Student: The target is a Pin-like site-specific DNA recombinase, a DNA invertase from Breznakia. The site is mostly helical, and the binder is an antibody Fv.

Target: MTKIKFIAVYTHEGNGTNHLTDHEDCYAFLGAYELKYGTKNYAEKDIESEEKPQLLDLQYDMRDGLVSLVVVSELSRLATTKTELKNYLNIFKENNIGLVSLKEKIEIDFEDSIKQ

Starting design: VH: QVQLQQPGAEVVKPGASVRLSCKASGYTFTSYYMNWVKQRPGQGLEWIGNINPENGETNHNEKFKSKATLTADTSSSTAYMQLSSLTSDDSAVYYCARQDQKYGAFDYWGQGTTLTVSS VL: DVQMTQSPASLSVSVGETVTITCRASENILGYLAWYQQKQGKSPQLLVYAVSKLEAGVPSRFSGSGSGTQYSLKINSLQSEDFGSYYCQHVLNPPFTFGSGTKLEIK

The two are predicted to dock like this:
Amino acid sequence: MTKIKFIAVYTHEGNGTNHLTDHEDCYAFLGAYELKYGTKNYAEKDIESEEKPQLLDLQYDMRDGLVSLVVVSELSRLATTKTELKNYLNIFKENNIGLVSLKEKIEIDFEDSIKQ
Amino acid sequence: QVQLQQPGAEVVKPGASVRLSCKASGYTFTSYYMNWVKQRPGQGLEWIGNINPENGETNHNEKFKSKATLTADTSSSTAYMQLSSLTSDDSAVYYCARQDQKYGAFDYWGQGTTLTVSS
Amino acid sequence: DVQMTQSPASLSVSVGETVTITCRASENILGYLAWYQQKQGKSPQLLVYAVSKLEAGVPSRFSGSGSGTQYSLKINSLQSEDFGSYYCQHVLNPPFTFGSGTKLEIK
């Protein structure tokens, strides 16, 4: 069965409750698209840890065909090395997932990916 | 109640072929890859290959590509592995295991078939 | 192909001890990792999937961690039913290779 896809918003929220910049920026970018296409927020709470359990959950959801677009405030949320970033970009390509990164002003397959 | 039923033992002569079976029940057989794993006595686990029962597509560990042929019969919900040109190195326990759709882990295993290749 | 190097190969331990088993992948497996337990004479059973998620019925004394190429399985306060063999496996892409195994024996 074809699964209904959603927009994934991946954020680093930190351990404190006053760090909402990623979330606010990403959802401000989405605007009405949030309601039209649905979203799921993957928020890392322990951003100092090298383990990124929310990013891993997102990875599995991407391979499962649940994700149409990934939105991040900046590419460094996904990866700290070029090799790691290439791995995620390959996952996006293999699963026909668009990418938006706000700081770098990157929009790869944005509208095409969410209309599917 | 997911179950994978395998015969307990098979004894065969060197040079022969054998077809091992894995009968699935308690789930939709065509919705999950079926995997085969080899374990020699006192040794670790070796992945042999898998099959998508829906369309018959297979993947093999290169080591076993000429040794093992994987098939599936959707009408009986049974996966098969044929091992050819048997030698004593093929004496082992062979497991089938279902692969979870999302996480890819092998979440249910058969009890294993002990294959003895003996003259 | 991804090689999985598992250590230690064997370990003699007493009930109540804490054990850590490690698994190293020859390349980044992106957290596509599972752990299996095999008790003597039995089939393997799924223990941990997605690095740290416990399969249903697995006691909380088991925990998994790691990322990239380095992963660990920890058993706090070992129980007599925990002895046997443990295997890691990557599930990134075929071939889905296993680690060489760790045999836990009672001291």

Tutor: Every structure and binding effect here is inferred by computation, not observed. Numbering runs sequentially along each chain.

Student: Heavy-chain Lys102 lies against target Tyr60, Asp61 and Asp64, forming a salt bridge with Asp61. Tell me if p.Lys102Trp compromises binding.

Tutor: Yes, predicted binding is badly compromised, and no reliable pose emerges. Tryptophan's inability to pair charges with Asp61 may be why.

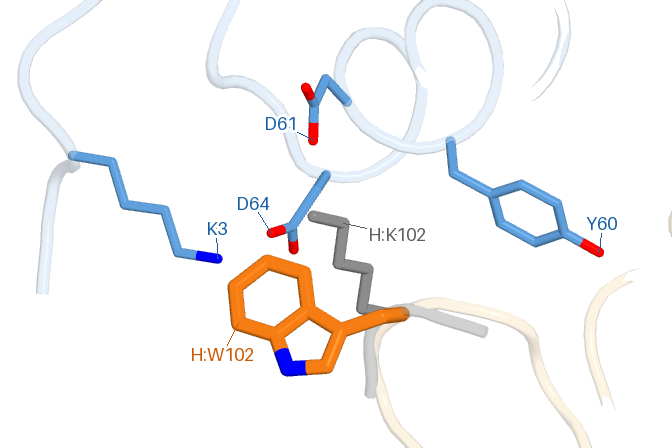
Heavy-chain p.Lys102Trp overlaid on the earlier pose, old side chain gray, new orange, and target residues including Tyr60, Asp61 and Asp64 blue. The close-ups each come from a single predicted structure, whose polar contacts are dashed; the text counts only contacts that most of the models share.

Student: Light-chain Leu30 touches target Asn87 and makes a backbone hydrogen bond to Gln59. Does p.Leu30Met make a better binder?

Tutor: Yes, by prediction, and it becomes the incumbent. Methionine keeps those contacts and adds packing against target Gln59 and Tyr88, probably through its longer, flexible reach.

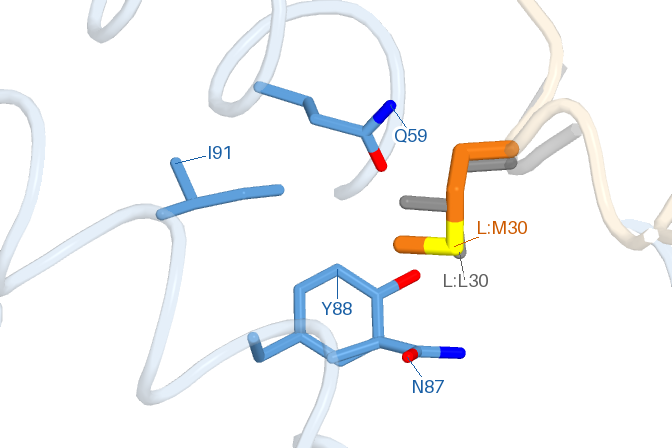
Light-chain p.Leu30Met with target Gln59, Asn87, Tyr88 and Ile91.

Student: Heavy-chain Gln101 grazes target Asp64, while heavy-chain Gln99 and light-chain Phe96 make no lasting contact. After heavy-chain p.Gln99Glu and p.Gln101Lys plus light-chain p.Phe96Ser, how well does it bind?

Tutor: Better than before, the predictions say, so all three carry forward. Lys101 merely brushes target Arg63, and the others still lack stable contacts. That neither explains the gain nor singles out a mutation.

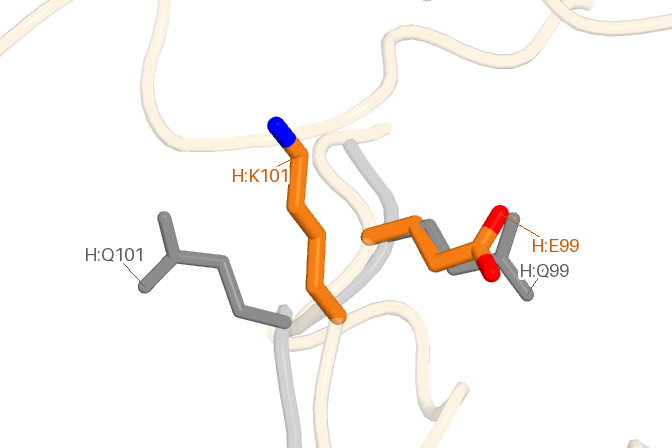
Heavy-chain p.Gln101Lys and p.Gln99Glu, with no target residue near enough to draw.

Student: Heavy-chain Tyr103 rests on target Tyr60, while heavy-chain Lys101 and light-chain Asn28 skim Arg63 and Asn87, respectively. Is it correct that heavy-chain p.Lys101Leu and p.Tyr103Trp with light-chain p.Asn28Gln outperform the incumbent?

Tutor: Incorrect; they are predicted to underperform greatly, with no dependable pose. Tryptophan might crowd target Tyr60, but the effects can't be separated.

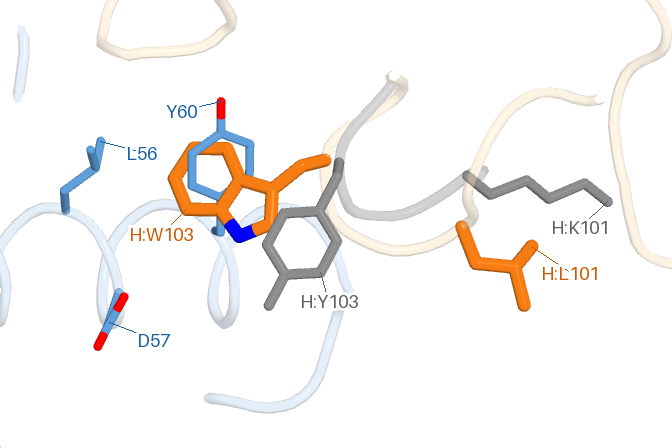
Heavy-chain p.Tyr103Trp and p.Lys101Leu on the earlier pose, with target Leu56, Asp57 and Tyr60.

Student: Heavy-chain Lys102 pairs with target Asp61, light-chain Ala50 meets Tyr60, and light-chain Leu92 grazes Arg63. Which direction does binding move with p.Lys102Val, p.Ala50Tyr and p.Leu92Asp together?

Tutor: Sharply downward in the model, leaving no trustworthy pose. Removing lysine's charge is a plausible cause, though either light-chain mutation could contribute.

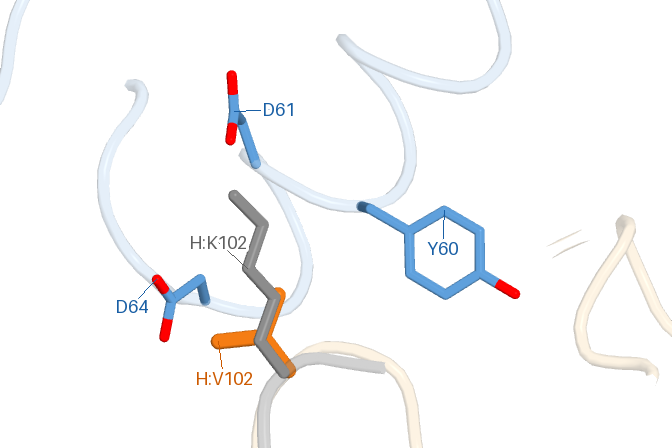
Heavy-chain p.Lys102Val on the earlier pose, with target Tyr60, Asp61 and Asp64.

Student: Heavy-chain p.Tyr103Glu replaces a ring lying against target Tyr60. Tell me if that compromises binding.

Tutor: Yes, computed binding suffers severely, and the pose is uncertain. Glutamate probably sacrifices aromatic packing while bringing negative charge to an acidic surface.

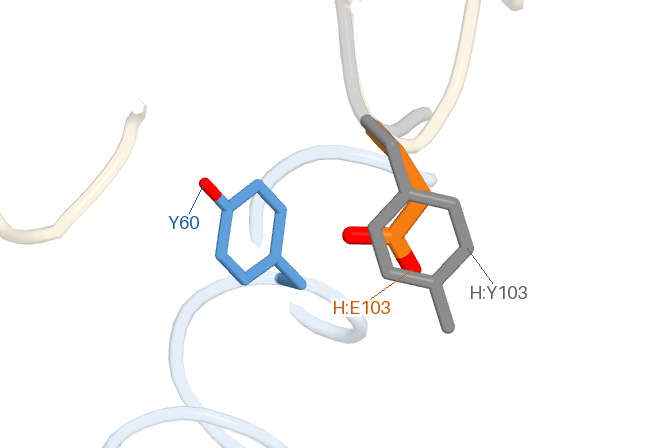
Heavy-chain p.Tyr103Glu on the earlier pose, with target Tyr60.

Student: Heavy-chain Gly104 scarcely reaches target Arg63. Does p.Gly104Ser make a better binder?

Tutor: No, a worse one by prediction, although serine gains a hydrogen bond to Arg63. The contacts don't explain this; perhaps the loop needs glycine's compactness or flexibility.

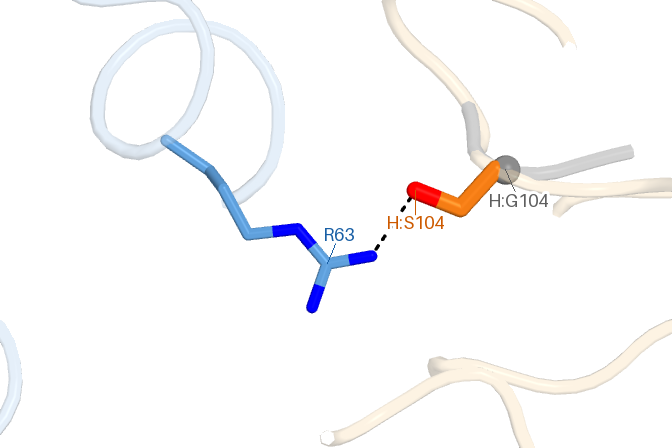
Heavy-chain p.Gly104Ser with target Arg63.

Student: Heavy-chain Lys102 bridges to target Asp61, heavy-chain Tyr103 leans on Tyr60, and light-chain Leu33 brushes that same ring. After p.Lys102Val, p.Tyr103Phe and p.Leu33Tyr, how well does it bind?

Tutor: It is expected to bind far less well, and no convincing pose appears. The missing lysine is again a suspect, so this round can't show whether phenylalanine alone is tolerated.

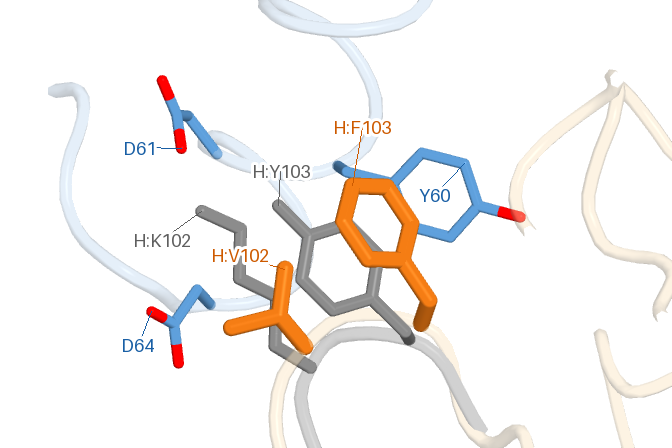
Heavy-chain p.Lys102Val and p.Tyr103Phe on the earlier pose, with target Tyr60, Asp61 and Asp64.

Student: Light-chain Leu92 lightly touches target Arg63. Is it correct that p.Leu92Gly outperforms the incumbent?

Tutor: Correct; it is predicted to, and it takes over. Its backbone hydrogen-bonds to target Arg63, while light-chain Val91 loses its equivalent bond. Heavy-chain Lys102 also gains a salt bridge with target Asp64. Glycine may let the loops settle more favorably.

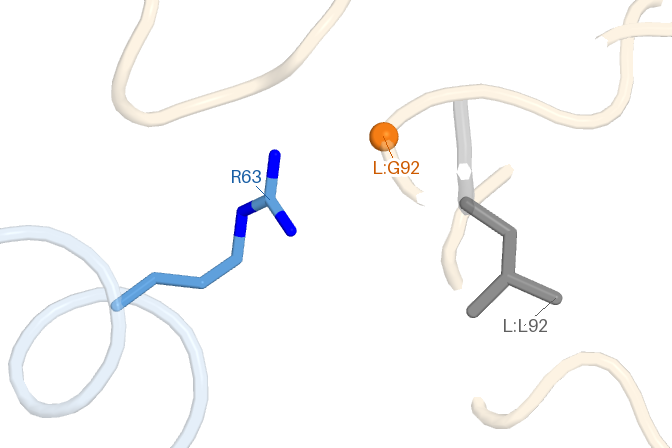
Light-chain p.Leu92Gly with target Arg63.

Student: Light-chain Tyr32 sits against target Gln59, Tyr60 and Arg63, hydrogen-bonding to Gln59. Which direction does binding move with p.Tyr32Ile?

Tutor: Steeply downward, as modelled, without a credible pose. Short, branched isoleucine presumably replaces neither the ring's broad packing nor the hydrogen bond.

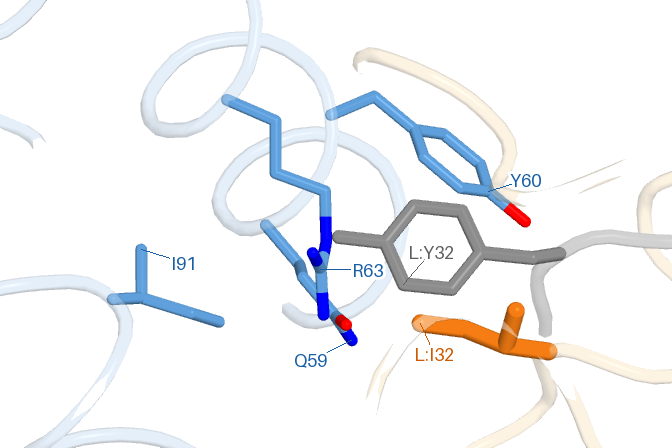
Light-chain p.Tyr32Ile with target Gln59, Tyr60, Arg63 and Ile91.

Student: Heavy-chain Lys102 pairs with target Asp61 and Asp64, heavy-chain Tyr103 contacts Tyr60, and light-chain Lys53 pairs with Asp57. Tell me if combining p.Lys102Tyr, p.Tyr103Trp and p.Lys53Gly compromises binding.

Tutor: Yes, predicted binding is heavily compromised, and the placement is unresolved. Losing both lysines probably leaves the target's aspartates without charge partners, though no mutation is isolated here.

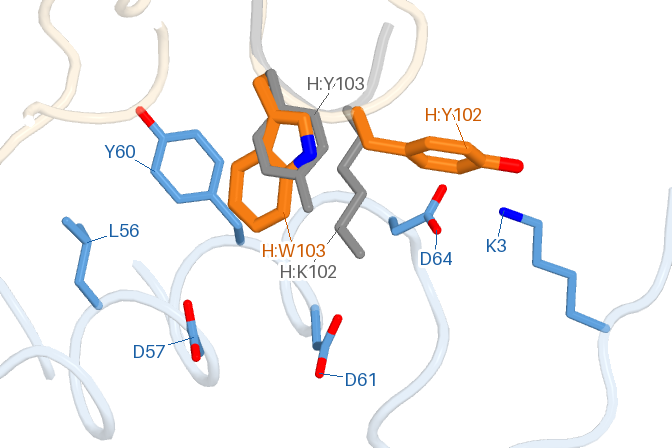
Heavy-chain p.Lys102Tyr and p.Tyr103Trp on the earlier pose, with target residues including Asp57, Tyr60, Asp61 and Asp64.

Student: Besides its salt bridges, heavy-chain Lys102 touches target Tyr60 and makes a backbone hydrogen bond to Arg63. Does p.Lys102Tyr alone make a better binder?

Tutor: No, a far worse one in the predictions. Tyrosine meets target Tyr60, Asp61 and Asp64 and hydrogen-bonds to Asp61, but the pose shifts and light-chain Gly31 loses its backbone bond to Tyr60. Neutral contacts apparently can't substitute for the charge.

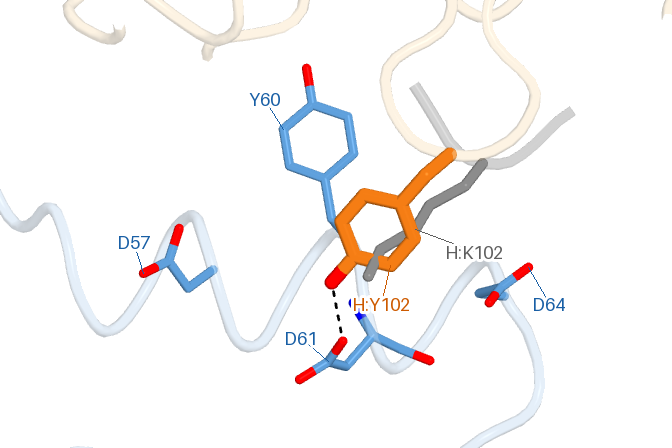
Heavy-chain p.Lys102Tyr with target Asp57, Tyr60, Asp61 and Asp64.

Student: Heavy-chain Gly104 now has no consistent target contact. After p.Gly104Arg, how well does it bind?

Tutor: Much less well, by computation. Arginine presses against target Arg63, bringing positive charges together, and heavy-chain Lys102 loses its Arg63 bond and Asp64 bridge, although light-chain Val91 regains its Arg63 bond. Repulsion probably compounds the cost of replacing glycine.

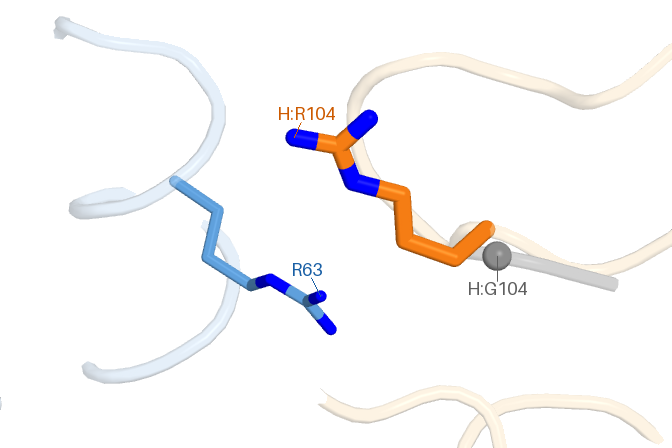
Heavy-chain p.Gly104Arg with target Arg63.

Student: Light-chain Tyr32 hydrogen-bonds to target Gln59 and also contacts Tyr60 and Arg63. Is it correct that p.Tyr32Phe outperforms the incumbent?

Tutor: Incorrect; it is predicted to underperform, though less drastically than isoleucine. The ring's packing survives, but the Gln59 bond goes. Heavy-chain Lys102 loses its Asp64 bridge, and a bond to Arg63 passes from light-chain Gly92 to Val91. Both ring and hydroxyl seem to matter.

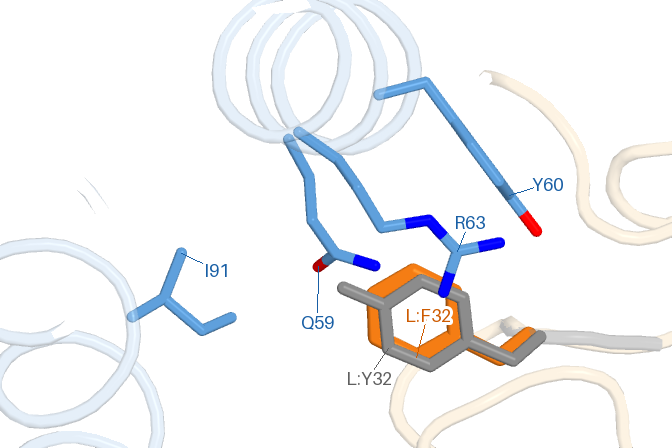
Light-chain p.Tyr32Phe with target Gln59, Tyr60, Arg63 and Ile91.

Student: Which design comes out best overall?

Tutor: The one carrying heavy-chain p.Gln99Glu and p.Gln101Lys with light-chain p.Leu30Met, p.Leu92Gly and p.Phe96Ser. It is predicted to bind far better than the start, with a confidently modelled interface.

Final design: VH: QVQLQQPGAEVVKPGASVRLSCKASGYTFTSYYMNWVKQRPGQGLEWIGNINPENGETNHNEKFKSKATLTADTSSSTAYMQLSSLTSDDSAVYYCAREDKKYGAFDYWGQGTTLTVSS VL: DVQMTQSPASLSVSVGETVTITCRASENIMGYLAWYQQKQGKSPQLLVYAVSKLEAGVPSRFSGSGSGTQYSLKINSLQSEDFGSYYCQHVGNPPSTFGSGTKLEIK

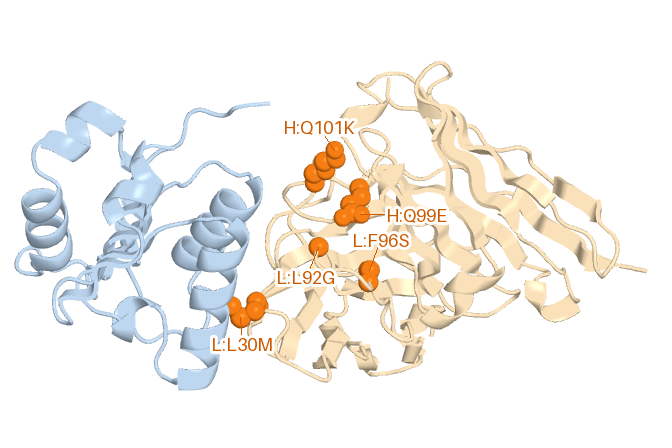
The final complex, target pale blue and binder pale orange, with side chains that differ from the start as orange spheres.

Student: What does this target want from a binder?

Tutor: The predictions favor lysines facing its aspartates: heavy-chain Lys102 for Asp61 and Asp64 and, on thinner evidence, light-chain Lys53 for Asp57. They favor tyrosines around target Tyr60, at heavy-chain 103 and light-chain 32, the latter also bonding to Gln59. Flexible, hydrophobic methionine suits light-chain 30, beside target Asn87 and Tyr88, and glycine suits light-chain 92 and heavy-chain 104, near target Arg63.

They argue against neutralizing heavy-chain Lys102, removing either tyrosine's ring or the hydroxyl of light-chain Tyr32, and enlarging heavy-chain Gly104, especially with a positive charge.